Client: The target is transcription factor Pcc1 from Euryarchaeota: MMHEAIFTFETPDTGVIVRSLLPEAETDGAGRSWGTITETSESSFEIRIRAEDLTALRAALNTWLRLVQIAEEMVQTTKKAGRTNE

The starting design is a 66-residue minibinder: NFEEDAIRWFRENRDEAFELAEKQMSEEMAAVKAEAERQIDELEASGEPVVISASAYLPDKALLNQ

This is the structural model for those sequences.
Amino acid sequence: MMHEAIFTFETPDTGVIVRSLLPEAETDGAGRSWGTITETSESSFEIRIRAEDLTALRAALNTWLRLVQIAEEMVQTTKKAGRTNE
Amino acid sequence: NFEEDAIRWFRENRDEAFELAEKQMSEEMAAVKAEAERQIDELEASGEPVVISASAYLPDKALLNQ
């Protein structure tokens, strides 16, 4: 039985976030969940997660959401460093 | 450039990224997670495949220092 979660995000940092997280999407999971990340516009992206059971779905969605947050925070940090290092 | 540095860091520090994400969840991400969990809880009793969705806007906090 295959469950699914679909998350849509809007951000000016879409390109960097998608590129940061693509390796996670392109890795076949530990056999119970699979995720994809797709840039839907220059300012939006979608994460789609499929999982064999709800325990796997809950774990995978939690992981993906935390990774999105960290990617966003790293982008902000590197932007501030780049502005300072002119 | 900062974009390549961020991408490289994720590639090289995957385990640390997961650990950091677990310690801090933003208000926006916590809301997305809570909505997803609510939908799963509501639908799991049906015994059918669960399909849920949620969305969020992620603000650009770097602009706040202008």
């Amino acid at each position: 039985m295959m469950h699914e979660a679909i998350f849509t995000f809007e951000t000016p940092d879409t390109g960097v976030i998608v590129r940061s997280l693509l390796p996670e999407a392109e890795t076949d999971g530990a056999g119970r969940s699979w995720g994809t990340i797709t840039e839907t516009s220059e300012s939006s992206f979608e994460i789609r997660i499929r999982a064999e059971d709800l325990t796997a779905l809950r774990a995978a969605l939690n992981t993906w959401l935390r990774l999105v947050q960290i990617a966003e925070e790293m982008v902000q940090t590197t932007k501030k460093a780049g502005r300072t290092n002119e | 450039n900062f974009e390549e540095d961020a991408i490289r860091w994720f590639r090289e520090n995957r385990d640390e990224a997961f650990e950091l994400a677990e310690k801090q969840m933003s208000e926006e991400m916590a809301a997305v997670k809570a909505e997803a969990e609510r939908q799963i809880d509501e639908l799991e009793a049906s015994g059918e495949p669960v399909v849920i969705s949620a969305s969020a806007y992620l603000p650009d906090k770097a602009l706040l220092n202008q």

Where does it sit?

Consultant: Its first helix lies across target helices bearing V16 to E24 and R66 to K79. Its second covers the target's L54 to Q69, and its strand pairs with the target strand from E4 to E10. All structures and binding changes here are computed, with none confirmed by measurement.

Client: Take binder mutations F18→L/I52→L. F18 touches target T63 and L67, and I52 touches target A5 and F7. If built, would this variant beat the start?

Consultant: Probably not; they are predicted to be even, so the start remains the incumbent, our best so far. L18 meets target R66, L67 and I70, while L52 keeps the strand pairing. Both positions stay hydrophobic, which may suffice.

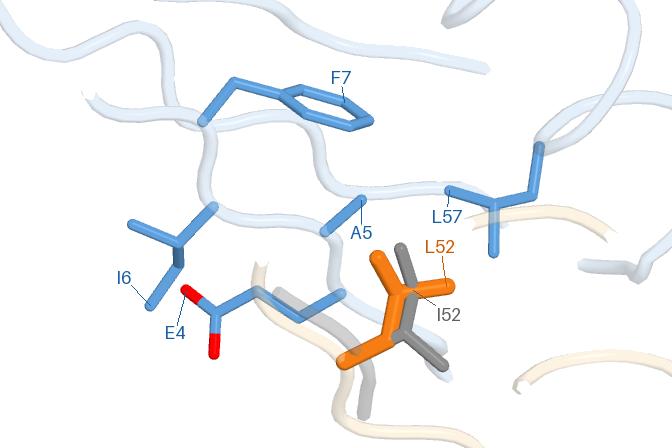
Binder I52→L near target A5 and F7, with the old side chain gray, the new one orange and target residues blue. In every panel, a dashed line is a polar contact in that particular model; the discussion ignores those that don't recur across predictions.

Client: M29 nestles among target F9, L65, V68 and Q69, and E37 forms a salt bridge with target R58. True or false: M29→F/E37→L would boost affinity.

Consultant: False; predicted affinity stays level. F29 keeps the same neighbours, and L37 rests against target R58 and L61, perhaps offsetting the lost bridge.

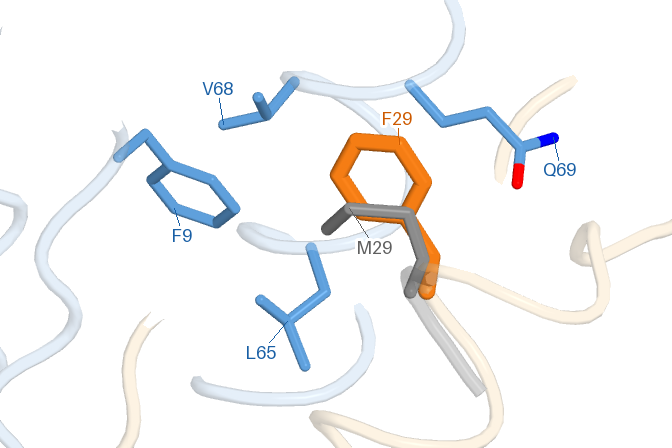
Binder M29→F among target F9, L65, V68 and Q69.

Client: What happens to binding with A54→Y/D60→N? A54 touches target F7. D60 contacts target P12, Q76 and K79, close to the like-charged D13.

Consultant: It likely stays put. Y54 still meets F7, and N60 keeps only the Q76 hydrogen bond. Relieving repulsion from D13 may balance losing the K79 salt bridge.

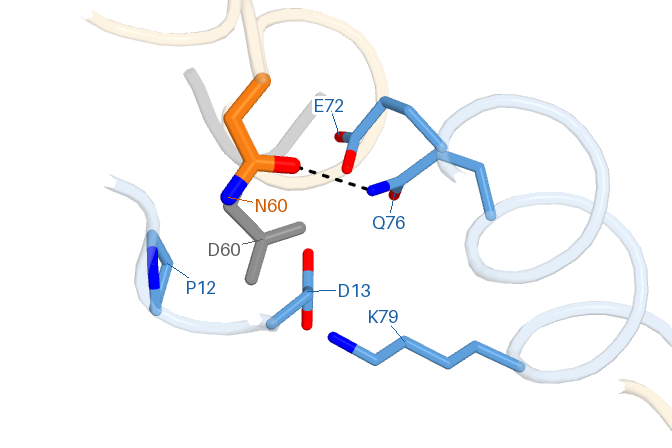
Binder D60→N near target P12, D13, Q76 and K79.

Client: W9 leans on target M74, and A56 on target F9. Can W9→R/A56→L be regarded as beneficial?

Consultant: Yes, it is predicted to be, and it becomes the incumbent. R9 retains M74, reaches target T77 and hydrogen-bonds to T78, while L56 sets a larger side chain against F9. Either the polar link or fuller packing could explain the gain.

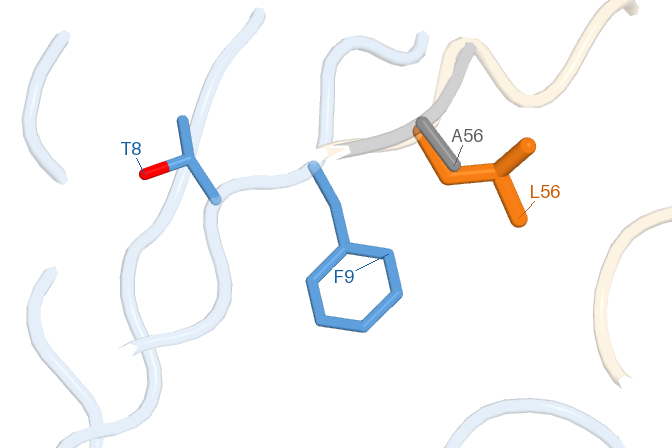
Binder A56→L beside target T8 and F9.

Client: K33 contacts target N62 and L65, while E44 touches target L54 and pairs with R58. Should K33→R/E44→D be considered a downgrade?

Consultant: No, essentially a lateral move in the predictions. R33 preserves the N62 hydrogen bond. The shorter D44 loses its salt bridge, possibly tolerable because other binder acids still engage R58.

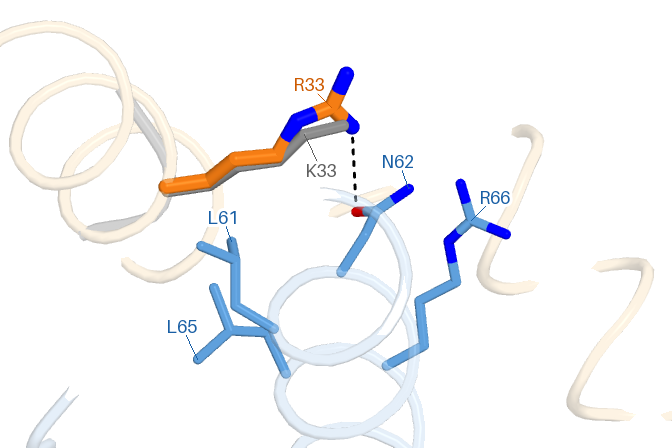
Binder K33→R near target N62, L65 and R66.

Client: Would you expect A6→V/A21→S to help? A6 sits against target V75 and T78, and A21 against target R66 and I70.

Consultant: Yes, it is expected to help, and both mutations carry forward. V6 additionally reaches target V16 and M74, and S21 hydrogen-bonds to R66. These small additions seem to suit their surroundings, one hydrophobic and one polar, though their effects cannot be separated.

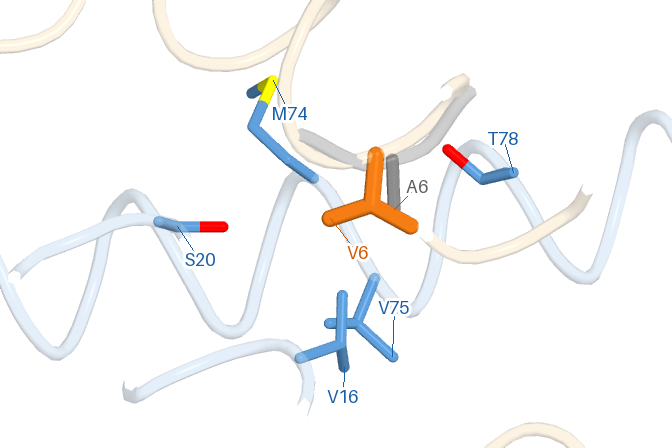
Binder A6→V among target V16, M74, V75 and T78.

Client: Q24 has a backbone hydrogen bond to target Q69, and E37 pairs with target R58. Assuming Q24→F/E37→L were built, would it beat the incumbent?

Consultant: Probably not; the predictions put them even. F24 only grazes Q69, and L37 again trades a salt bridge for contact with target R58 and L61. The added hydrophobic surface apparently buys nothing overall.

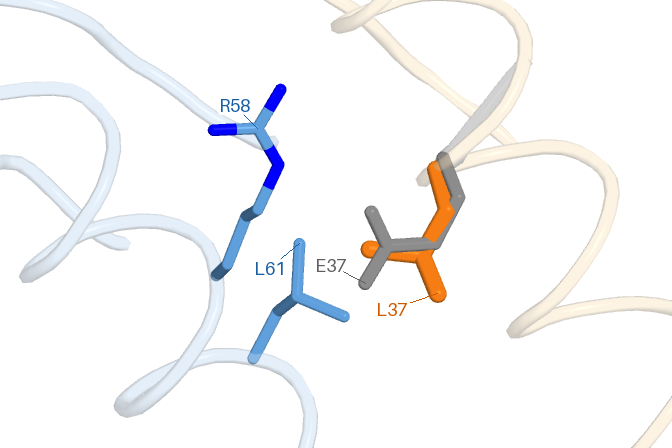
Binder E37→L beside target R58 and L61.

Client: M29 occupies its patch around target F9 and L65, while binder L64 has no lasting partner. True or false: M29→Y/L64→D would raise affinity.

Consultant: False; computed affinity holds level. Y29 keeps target V68 and Q69 but loses F9 and L65, so the patch may tolerate different bulky residues. D64 remains unengaged.

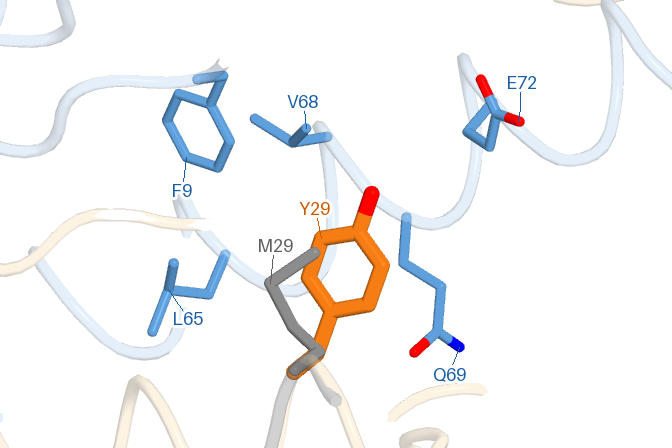
Binder M29→Y near target F9, L65, V68 and Q69.

Client: F10 is surrounded by target S20, L21, I70, A71 and M74, and I52 touches target A5. What happens with F10→R/I52→V?

Consultant: Predicted binding falls sharply. R10 finds no stable contact, the binder shifts, and its F2 and E3 lose packing. V52 keeps its strand contacts, so the likelier cause is placing a charge in a largely hydrophobic pocket.

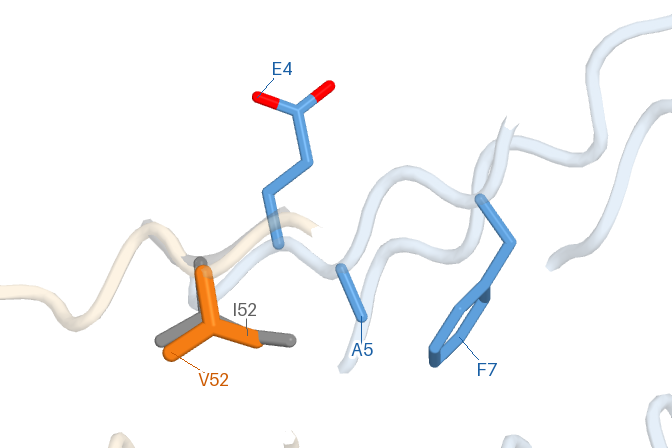
Binder I52→V near target E4, A5 and F7.

Client: F2 rests on target T78 and K79. R14 forms a salt bridge with target E24 and touches L67. Can F2→T/R14→V be called beneficial?

Consultant: No, it is predicted to be detrimental. Both shorter side chains hardly reach the target. Lost aromatic packing, the lost charge pair or both may be responsible.

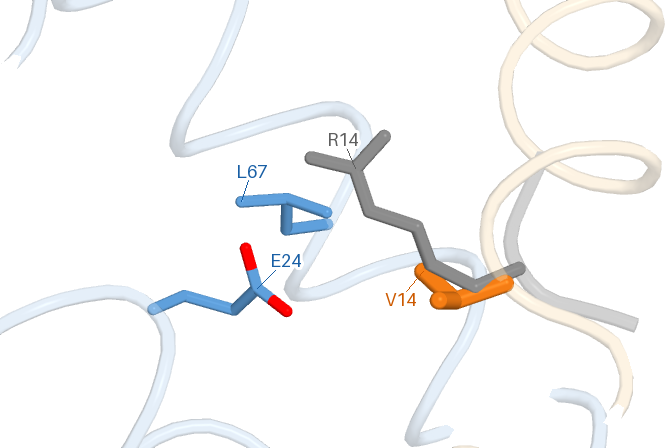
Binder R14→V near target E24 and L67.

Client: Is R14→H/M29→F a downgrade? It alters the partner of target E24 and the methionine on target F9, L65, V68 and Q69.

Consultant: Yes, a predicted downgrade. H14 hydrogen-bonds to E24 without the salt bridge, and F29 loses target F9. Since M29→F is tolerated alongside E37→L, suspicion falls on the mostly uncharged histidine.

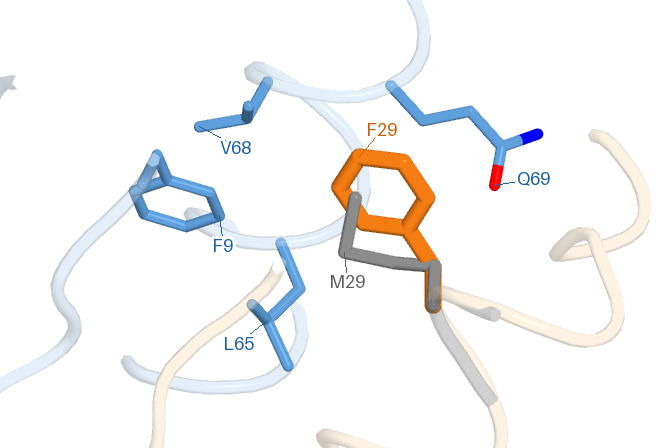
Binder M29→F beside target F9, L65, V68 and Q69.

Client: V32 touches target F7 and L65. D60 touches target P12 and pairs with K79, near D13. Would you expect V32→L/D60→L to help?

Consultant: Yes, modelled binding improves, making this the incumbent. L32 spans target F7 and F9, L60 lies against target Q69 and E72, and binder L63 gains target E72 and E73. New packing from either mutation seems a better explanation than charge removal alone, since the D60→N variant brings no gain.

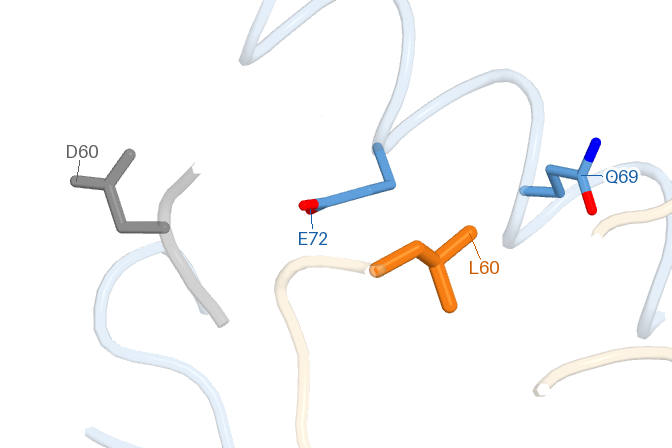
Binder D60→L near target Q69 and E72, with the old binder laid onto the new pose.

Client: M29 still fills the same patch, and Y57 touches target E10. If built, would M29→F/Y57→T beat the incumbent?

Consultant: Probably not; a tie is predicted. Both replacements keep their predecessors' partners, which may explain it. Binder L60 loses target Q69 and E72, suggesting those particular contacts are dispensable.

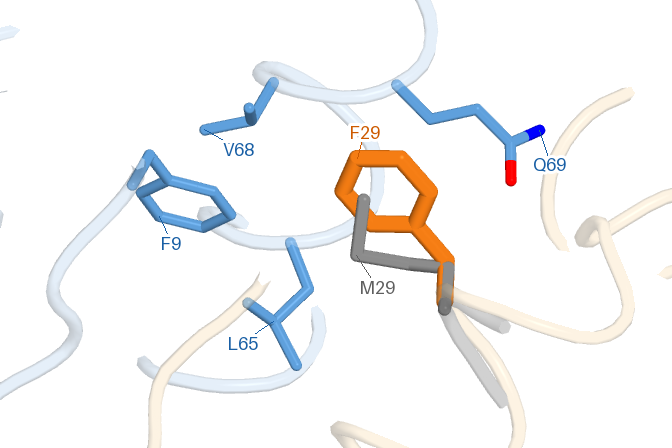
Binder M29→F with target F9, L65, V68 and Q69.

Client: R9 contacts target M74, T77 and T78, while E37 now only brushes target R58. True or false: R9→F/E37→L would boost affinity.

Consultant: False; expected affinity is about the same. The phenylalanine keeps M74 and T77 without the T78 hydrogen bond, and L37 meets target R58 and L61. That bond appears not to be essential.

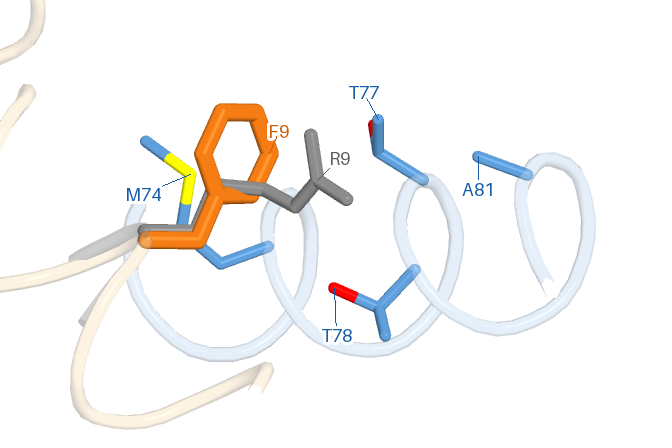
Binder R9→F near target M74, T77 and T78.

Client: E3 touches target V16 and pairs with R19, while I40 sits among target L54, L57 and R58. What happens with E3→W/I40→Y?

Consultant: Binding is predicted to drop steeply. W3 lies on target G15, V16 and R19 but cannot form the salt bridge. Y40 hydrogen-bonds to R58 and leaves both leucines, perhaps because its ring fits poorly. Either mutation could account for the loss.

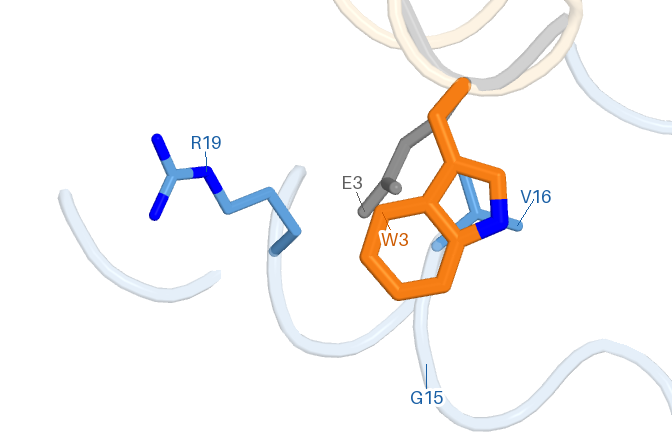
Binder E3→W near target G15, V16 and R19.

Client: Can M29→S/V50→L be regarded as beneficial? M29 covers target F9, L65, V68 and Q69. V50 touches target H3 and L54, with backbone bonds to H3 and E4.

Consultant: No, it is computed to be severely detrimental. S29 offers only a hydrogen bond to Q69. L50 swaps L54 for target L57 and loses the H3 backbone bond. Uncovering the hydrophobic patch is a plausible cause, though the disturbed strand end may contribute.

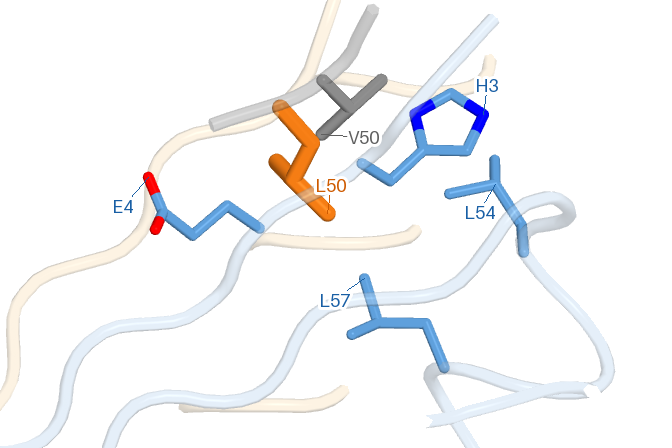
Binder V50→L near target H3, E4, L54 and L57.

Client: F2 lies on target T78 and K79, while E22 hydrogen-bonds to target N62 and pairs with R66. Should F2→N/E22→W count as a downgrade?

Consultant: Yes, the predictions make it one. N2 keeps only T78, and W22 touches R66 with neither polar link. Both variants that replace F2 fall short, but each also removes a salt bridge, so the cause remains uncertain.

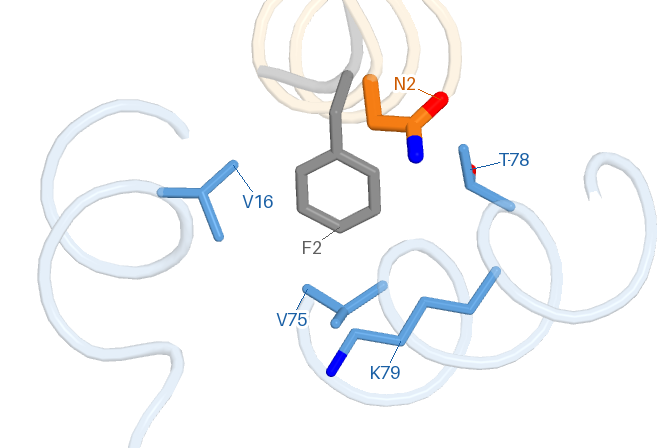
Binder F2→N near target T78 and K79.

Client: Which design comes out best overall?

Consultant: The one carrying A6→V/W9→R/A21→S/V32→L/A56→L/D60→L: NFEEDVIRRFRENRDEAFELSEKQMSEEMAALKAEAERQIDELEASGEPVVISASLYLPLKALLNQ

It is predicted to bind far better than the start, with a confidently modelled interface.

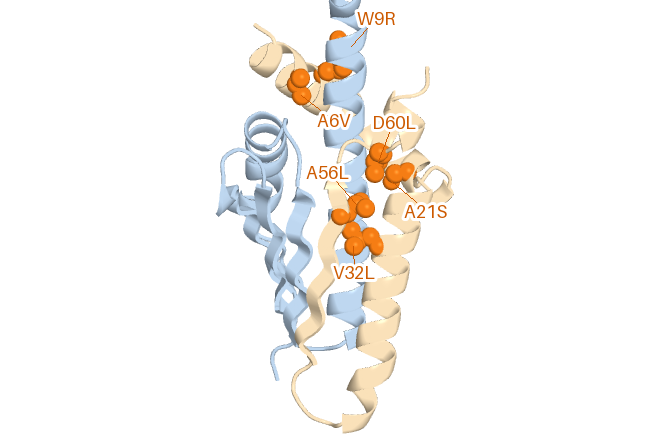
The final complex, with the target pale blue, the binder pale orange and side chains that differ from the start as orange spheres.

Client: What does this target want from a binder?

Consultant: The predictions favor hydrophobic packing edged with complementary charges. On the binder's first helix, that means aromatic F10 between target L21, I70 and M74, with F2 on target T78 and K79. Binder E3, R14 and E22 pair with target R19, E24 and R66, respectively.

On the second helix, they favor a bulky residue at 29 and aliphatic I40 against target L54 and L57. The binder strand from V50 to L58 should keep its backbone pairing with the target's edge strand.

The gains come with larger aliphatic side chains at binder positions 6, 32 and 56, paired respectively with S21, L60 and R9, so none earns sole credit. Binder positions 24, 33, 37, 44, 54 and 57 tolerate the substitutions tried without benefiting.

With the same caution about paired mutations, the predictions favor avoiding a charge at 10, a small polar residue at 2 or 29, an aromatic ring at 40, leucine at 50, and loss of the salt bridges at 3, 14 and 22.